Student: The target is a bacterial thioredoxin: MSHAIPKVTDAEFPGMVLGGGRPSVVDFWATWCAPCRQLDGILEEMARSYEGKISFYKVDVNESAGTASRYAVRSIPTLLFFDGGEVVDQAVGAISREDIEEKLRQLAAGG

The starting binder is an antibody Fv: VH: QVQLVQSGAEVRKPGASVKVSCKASGDSFSEHLMSWVRQAPGQGLEWMGSIVAKYDWRAYAQKFQGRVTITADESTSTAYMELSSLRSEDTAIYYCARNDLDNNVLDSWGKGTLVTVSS VL: DIQMTQSPSTLSASIGDRVTITCRASEGIIDWLAWYQQKPGKAPKLLIYKASSLQSGAPSRFSGSGSGTDFTLTISSLQPDDFATYYCQQTFSIVLTFGGGTKLEIK

Predicted structure:
């Protein structure tokens, strides 16, 4: 199966995202969210381009409501960008491929 | 295709609550977002909130947070919207609509339920 | 939330005219934009999805264009049946938002 960005549960999130040691991008999504599925394709390309530099994760808002609540995610799709265990950027609402690329360049440079 | 059948018109006094139902007939109900949209006389469309029945996943417009409760009953394929602490400006037609799974558009609408709030 | 600004709020036009209505999103929504038509006393009806795709059964004189933040609905030759109010709606977020509407009045 996974070619795909790994899913992270409420239990796994602290260790994988906050304690992972690399900058990361977290995609908040759900199976019934059509625009989330379109964003997934873009993010899979970016994950391949940043392999070893930025970690990519998905959080299903139905399965991991605790994490969604902790970060006040009220809308999907939402991307949160983490560095050093802290949110350093976000994209709430629509984001172009170009905007994602710019945010990733900034995230990788900060590290 | 889905047909959405809404409950009948309601009259309420200020301070009361109202609960409107929306029964889906046809294929899938539980996996779709079911949305509630209202329209005051002469005004535009205003999204109130949505539910995915299968997951009991709910989202509300900030304006209605704390006053609106959206629920669903999978066994009857029925969604409900309850609005509390009614005021005269809540007089409106309340629509239910279903978001399609491919494009997130409201491609099926109920006929609307008129709720009148008057002293 | 993504705010949708629609203009004009009211438009008067003659049968046969080309009519354009615009919609601007406060944030980029790619092409996740729908247009609805609403006639008096009726529920809204989907006309356009994904900015430019015509819904099955909608007249071919309706077309949509745009991407990012700026979108346009065009009626190529206005017909009497087109008297209605038109709404745009972003479909990118599950927190739905509509434009304020454009009431199209036929002279």
């Amino acid at each position: 199966m996974s070619h795909a960005i790994p899913k992270v549960t409420d239990a796994e999130f602290p260790g994988m995202v906050l304690g992972g040691g690399r900058p990361s991008v977290v995609d908040f999504w759900a199976t019934w969210c059509a625009p989330c599925r379109q964003l997934d394709g873009i993010l899979e390309e970016m994950a391949r381009s940043y392999e070893g530099k930025i970690s990519f994760y998905k959080v299903d808002v139905n399965e991991s409501a605790g994490t969604a609540s902790r970060y006040a995610v009220r809308s999907i799709p939402t991307l949160l960008f983490f560095d050093g265990g802290e949110v350093v950027d976000q994209a709430v609402g629509a984001i172009s491929r170009e905007d994602i690329e710019e945010k990733l360049r900034q995230l990788a440079a900060g590290g | 295709q889905v047909q959405l059948v809404q409950s009948g018109a309601e009259v309420r006094k200020p301070g009361a609550s109202v609960k409107v139902s929306c029964k889906a007939s046809g294929d899938s109900f539980s996996e779709h977002l079911m949305s509630w949209v209202r329209q005051a006389p002469g005004q535009g469309l205003e999204w109130m909130g949505s539910i995915v029945a299968k997951y009991d996943w709910r989202a509300y417009a900030q304006k209605f947070q704390g006053r609106v409760t959206i629920t669903a009953d999978e066994s009857t394929s029925t969604a409900y919207m309850e609005l509390s602490s009614l005021r005269s400006e809540d007089t409106a037609i309340y629509y239910c609509a279903r978001n399609d799974l491919d494009n997130n558009v409201l491609d099926s609408w109920g006929k609307g339920t008129l709720v009148t709030v008057s002293s | 939330d993504i705010q949708m600004t629609q203009s004009p709020s009211t438009l008067s036009a003659s049968i046969g005219d080309r009519v354009t209505i615009t919609c601007r999103a406060s944030e980029g929504i790619i092409d996740w934009l729908a247009w609805y038509q609403q006639k008096p006393g009726k529920a809204p009806k989907l006309l356009i999805y994904k900015a430019s795709s015509l819904q099955s059964g909608a007249p071919s004189r309706f077309s949509g264009s745009g991407s990012g933040t700026d979108f346009t609905l065009t009626i190529s030759s206005l017909q009497p049946d087109d008297f209605a109010t038109y709404y745009c709606q972003q479909t990118f977020s599950i927190v739905l938002t509509f434009g304020g509407g454009t009431k199209l009045e036929i002279k």

Where do they meet?

Tutor: All structures and binding outcomes here are computed by a model, not measured. With each chain numbered sequentially, VH Leu33, Val52, Tyr55, Trp57 and Leu101 gather around target Trp32. VL residues 92 to 95 lie along two target loops, Ser75 to Pro77 and Gly93 to Ala94, while VL Trp32 rests against a target helix at Ala34, Pro35 and Gln38.

Student: VL Ile30 only grazes target Gln38, Ala94 and Ile95. What does I30L do?

Tutor: It ranks higher and becomes the working design. Leucine settles against target Ser96, so moving the branch farther from the backbone probably helps it reach this loop.

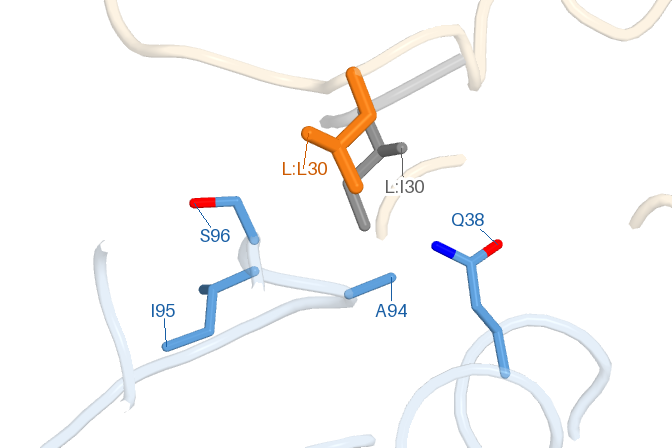
VL I30L, with the old side chain gray, the new one orange, and target Gln38, Ala94, Ile95 and Ser96 blue. Only one of the repeated predictions is pictured each time, with dashes for its possible hydrogen bonds; the text counts only contacts that most of the models share.

Student: VL Phe92 now lies against target Gly93, Ala94 and Ile95, with a backbone hydrogen bond to Ala94. What about F92L?

Tutor: That design ranks lower. Leucine touches target Pro35, Gly93 and Ala94, but the backbone bond disappears, as does another between VL Ile94 and target Ile76. Its shape may pull the binder loop out of register.

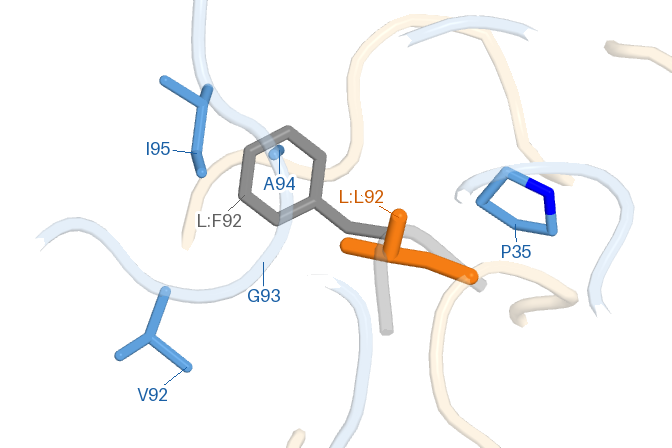
VL F92L beside target Pro35, Gly93, Ala94 and Ile95.

Student: Suppose VL F92Y comes with VH V52A and VL I94V. VH Val52 touches target Trp32, and VL Ile94 touches both Trp32 and Ile76.

Tutor: Together they rank lower. The alanine and valine retain those partners, while tyrosine shifts toward target Pro35 and Pro77 and lacks the backbone bond to Ala94. That loss is a plausible cause, though no swap is isolated.

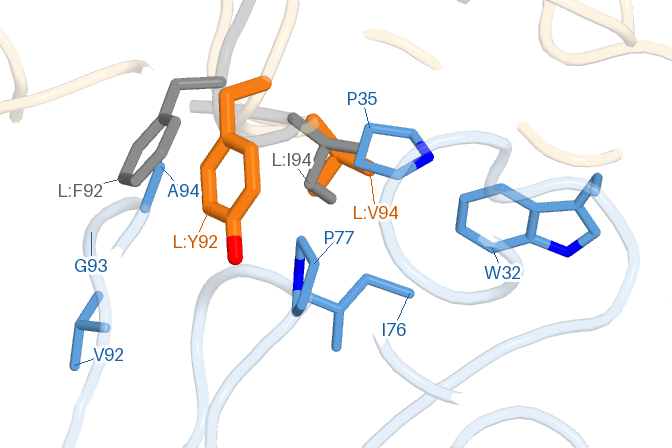
VL F92Y and I94V with target Trp32, Pro35, Ile76, Pro77 and Ala94.

Student: VH Asn104 brushes target Ala34 and Pro35. How does N104S fare?

Tutor: It ranks about level, so asparagine stays. Serine makes the same faint contacts, suggesting that either small polar residue can sit here.

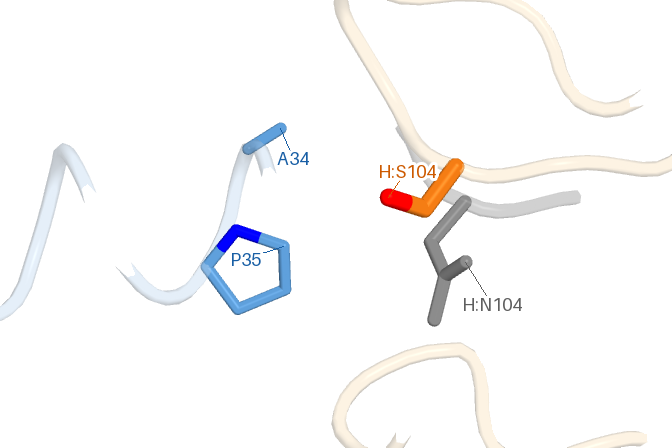
VH N104S near target Ala34 and Pro35.

Student: Back at VL Phe92, on the target stretch from Gly93 to Ile95, what happens with F92M?

Tutor: The design ranks higher, and Met92 is carried forward. It keeps the packing on target Gly93 and Ala94 and the backbone bond, while VL Val95 gains a backbone hydrogen bond to target Ser75. A flexible, unbranched hydrophobic chain may let the loop seat better, even though VL Trp32 loses its hydrogen bond to target Gln38.

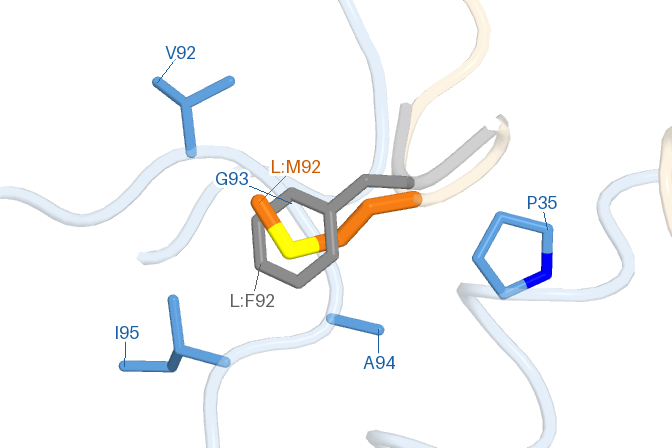
VL F92M beside target Pro35, Gly93, Ala94 and Ile95.

Student: Consider VH D102N with VL L30N and T91E. Leu30 rests on target Ser96, whereas Asp102 only skims target Ala34 and Arg37, and Thr91 skims Pro35.

Tutor: This one ranks far lower. VL Asn30 leaves target Ser96, the other two remain marginal contacts, and VL Met92 loses its backbone bond. Giving up a hydrophobic contact or placing a charge near target Pro35 could each hurt, but their effects cannot be separated.

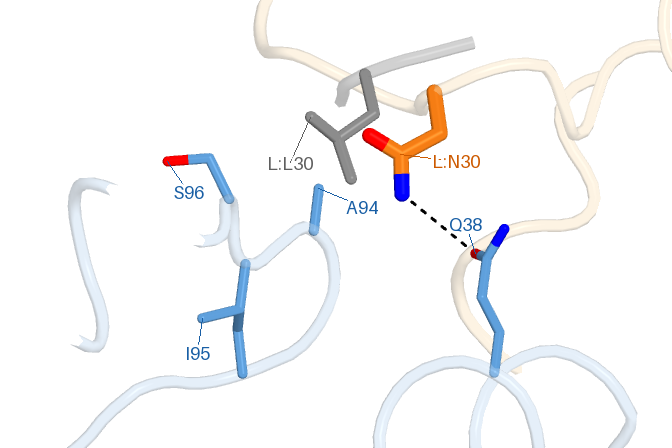
VL L30N with target Gln38, Ala94, Ile95 and Ser96.

Student: VH Leu33 sits against target Trp32. What comes of L33D?

Tutor: It ranks lower. Aspartate finds no lasting contact, and VH Leu101 loses its backbone hydrogen bond to target Arg37. A short, charged side chain is probably a poor substitute for leucine beside an indole ring.

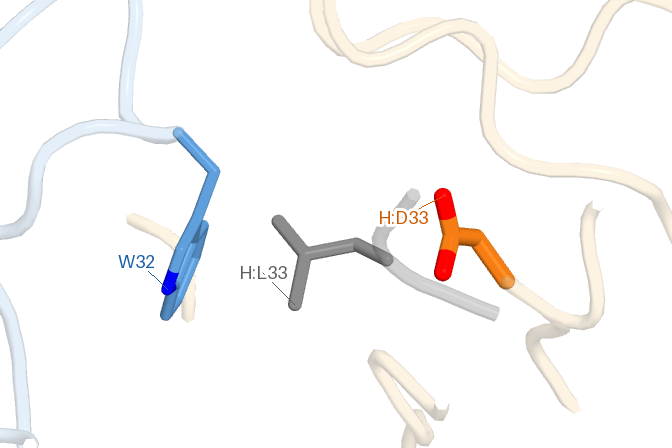
VH L33D next to target Trp32.

Student: VH Tyr55 touches target Trp32 and Asn62. And Y55N?

Tutor: Asparagine ranks lower there. It still meets Asn62, but hydrogen-bonds to Trp32 instead of packing against it. That bond apparently cannot replace a broad aromatic surface.

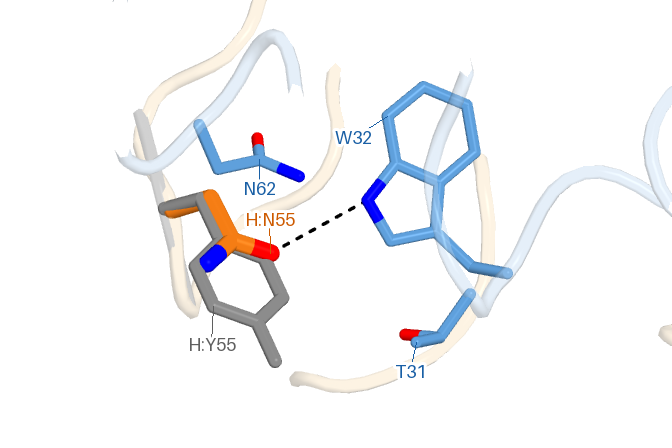
VH Y55N with target Thr31, Trp32 and Asn62.

Student: VL Ile94 contacts target Trp32, Cys33 and Ile76, and pairs backbones with Ile76. How about I94W?

Tutor: The design ranks lower. Tryptophan reaches target Trp32, Arg74 and Ile76 but loses the backbone pairing. VH Tyr55 also comes off target Trp32, and VH Trp57 off Val61, so the large ring may crowd its neighbours.

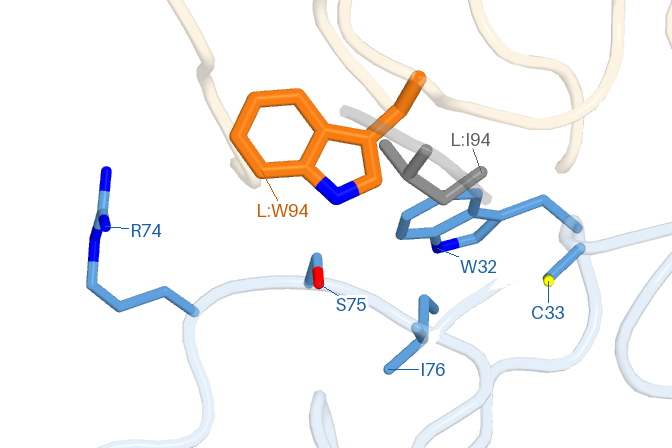
VL I94W among target Trp32, Cys33, Arg74 and Ile76.

Student: VL Ser93 hydrogen-bonds to target Ser75. What follows from S93G?

Tutor: It ranks far lower. Glycine loses that bond and only grazes target Pro35 and Ile76, while VH Leu33 and Leu101 both slip off target Trp32. Removing the hydroxyl and loosening the backbone probably disturbs how the whole Fv sits.

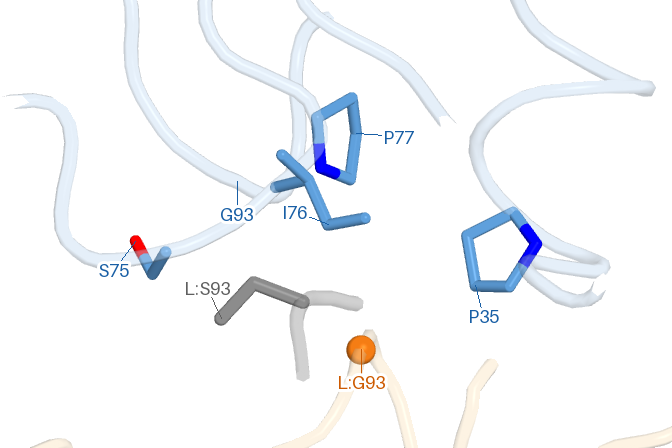
VL S93G with target Pro35, Ser75 and Ile76.

Student: What of VL T91W, I94N and V95Y together? Thr91 hardly meets target Pro35, Ile94 sits among Trp32, Cys33 and Ile76, and Val95 holds Ser75.

Tutor: The combination ranks far lower. VL Asn94 hydrogen-bonds to the target backbone at Arg74 and Ile76 but gives up the hydrophobic packing, and neither new ring makes much contact. The backbone bonds from VL positions 92 and 95 go too, so the damage may be spread along the loop.

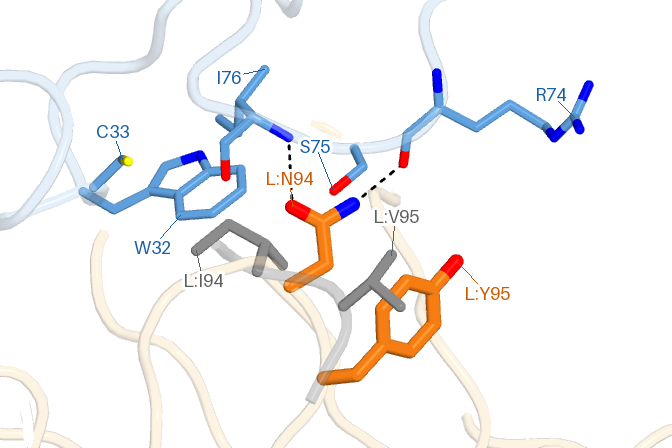
VL I94N and V95Y with target Trp32, Arg74, Ser75 and Ile76.

Student: Take VH L101N with the VL reversions L30I and M92F. Leu101 contacts target Trp32 and Arg37, Leu30 contacts Ser96, and Met92 contacts Gly93 and Ala94.

Tutor: That ranks lower. VH Asn101 keeps the backbone bond to target Arg37 but no longer covers Trp32. The reverted residues hold their partners, yet VL Val95 loses its bond to target Ser75. Undoing two helpful swaps could explain the drop without any harm from asparagine.

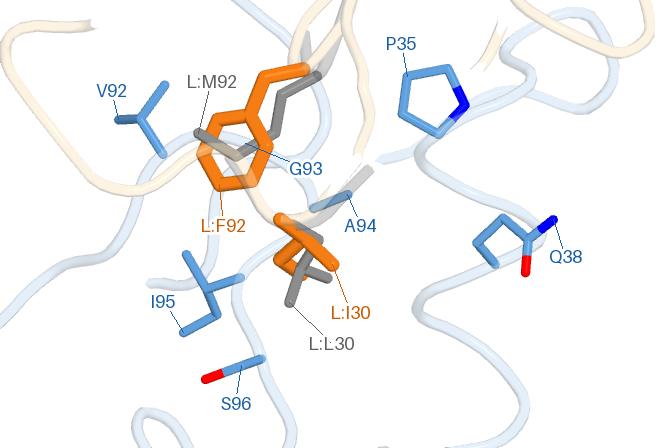
VL M92F and L30I with target Gly93, Ala94, Ile95 and Ser96.

Student: With VH Tyr55 still on target Trp32 and Asn62, how does Y55K do?

Tutor: It ranks lower than tyrosine. Lysine keeps only Asn62, and VH Leu101 also parts from target Trp32. Thinner packing around that ring is the likely cost.

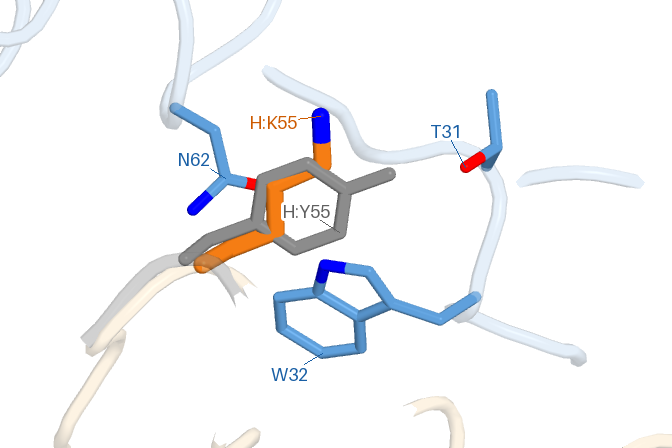
VH Y55K near target Thr31, Trp32 and Asn62.

Student: What about VH L33V and Y55H with VL W32R? Both VH residues touch target Trp32, while the VL tryptophan covers target Ala34, Pro35, Gln38 and Ala94.

Tutor: The design ranks far lower. Its predicted placement is too uncertain for contacts to be read. Disturbing both hydrophobic patches at once may be responsible, but no single swap can be blamed.

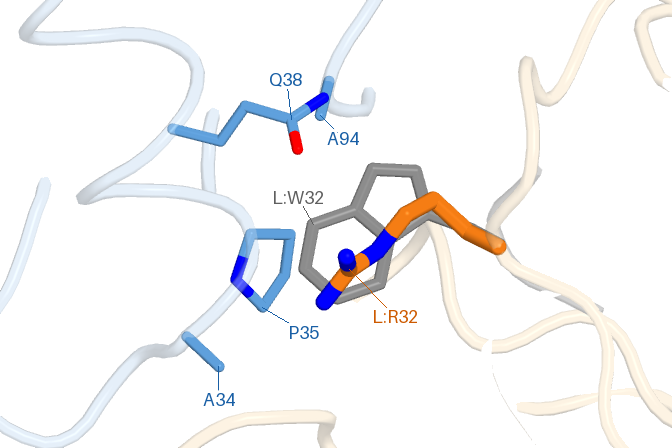
VL W32R, laid onto the earlier design's pose, with target Ala34, Pro35, Gln38 and Ala94.

Student: And VH Y55R, replacing that same tyrosine against target Trp32 and Asn62?

Tutor: This ranks lower too. Arginine touches Asn62 alone. All three single swaps here lose the packing on Trp32, which suggests that it is tyrosine's main contribution.

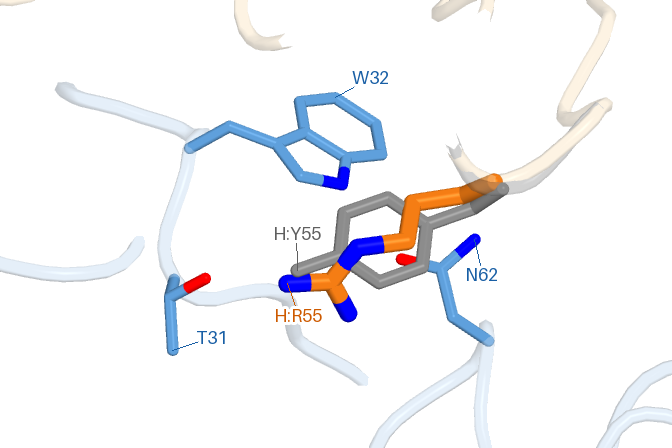
VH Y55R beside target Thr31, Trp32 and Asn62.

Student: Suppose VH R58T and L101K join VL I94V. Arg58 has no stable target contact, Leu101 meets target Trp32 and Arg37, and Ile94 meets Trp32, Cys33 and Ile76.

Tutor: This ranks higher, and all three enter the working design. VH Thr58 stays clear of the target, and VH Lys101 keeps just the backbone bond to Arg37. VL Val94 lies against target Ser75 and Ile76 with its backbone pairing intact. Meanwhile VH Trp57 reaches target Ile76, and VL Asp1 regains a salt bridge with target Arg74 seen in the starting design. The smaller valine may make room for Trp57, but I94V also appears in a lower-ranking combination, so the credit belongs to the set.

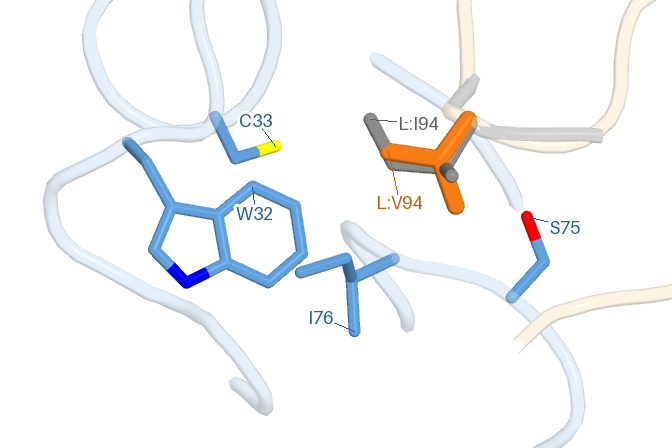
VL I94V with target Trp32, Cys33, Ser75 and Ile76.

Student: In this setting VL Met92 still touches target Gly93 and Ala94 and bonds to the Ala94 backbone. What does M92F alone do?

Tutor: It ranks far lower. Phenylalanine adds contacts with target Pro35 and Pro77 but forfeits the backbone bond, and VH Trp57 leaves target Val61 and Ile76. Phe92 makes that bond in earlier designs, so the fit of its rigid ring seems to depend on the surrounding residues.

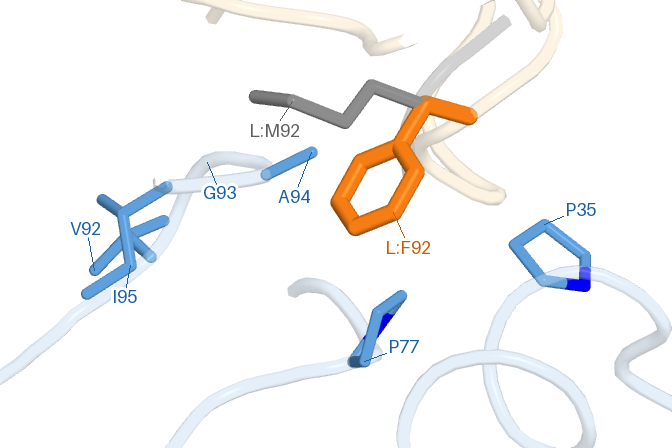
VL M92F with target Pro35, Pro77, Gly93 and Ala94.

Student: Which design comes out on top?

Tutor: The one carrying VH R58T and L101K with VL I30L, F92M and I94V. It ranks far higher than the start, and its interface is predicted with confidence. Its sequence is: VH: QVQLVQSGAEVRKPGASVKVSCKASGDSFSEHLMSWVRQAPGQGLEWMGSIVAKYDWTAYAQKFQGRVTITADESTSTAYMELSSLRSEDTAIYYCARNDKDNNVLDSWGKGTLVTVSS VL: DIQMTQSPSTLSASIGDRVTITCRASEGILDWLAWYQQKPGKAPKLLIYKASSLQSGAPSRFSGSGSGTDFTLTISSLQPDDFATYYCQQTMSVVLTFGGGTKLEIK

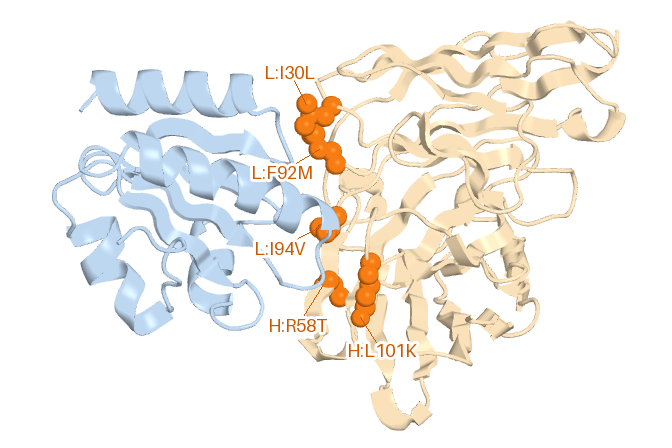
The whole final complex, with the target pale blue, the binder pale orange and the side chains that differ from the start as orange spheres.

Student: So what does this target want from a binder?

Tutor: The predictions favor a hydrophobic wall around target Trp32, built from VH Leu33, Val52, Tyr55 and Trp57. They disfavor aspartate at VH 33 and polar or charged chains in place of the ring at VH 55.

They also favor a VL loop that hydrogen-bonds along the target: Met92 to Ala94, Ser93 and Val95 to Ser75, and Val94 to Ile76. That points to a flexible hydrophobic residue at VL 92, serine rather than glycine at 93, and a compact aliphatic residue at 94. Alongside, VL Leu30 reaches target Ser96 and VL Trp32 covers the helix, though that tryptophan is never changed alone. Avoid bulk that adds packing at the expense of the loop's backbone bonds, since designs making that trade rank lower.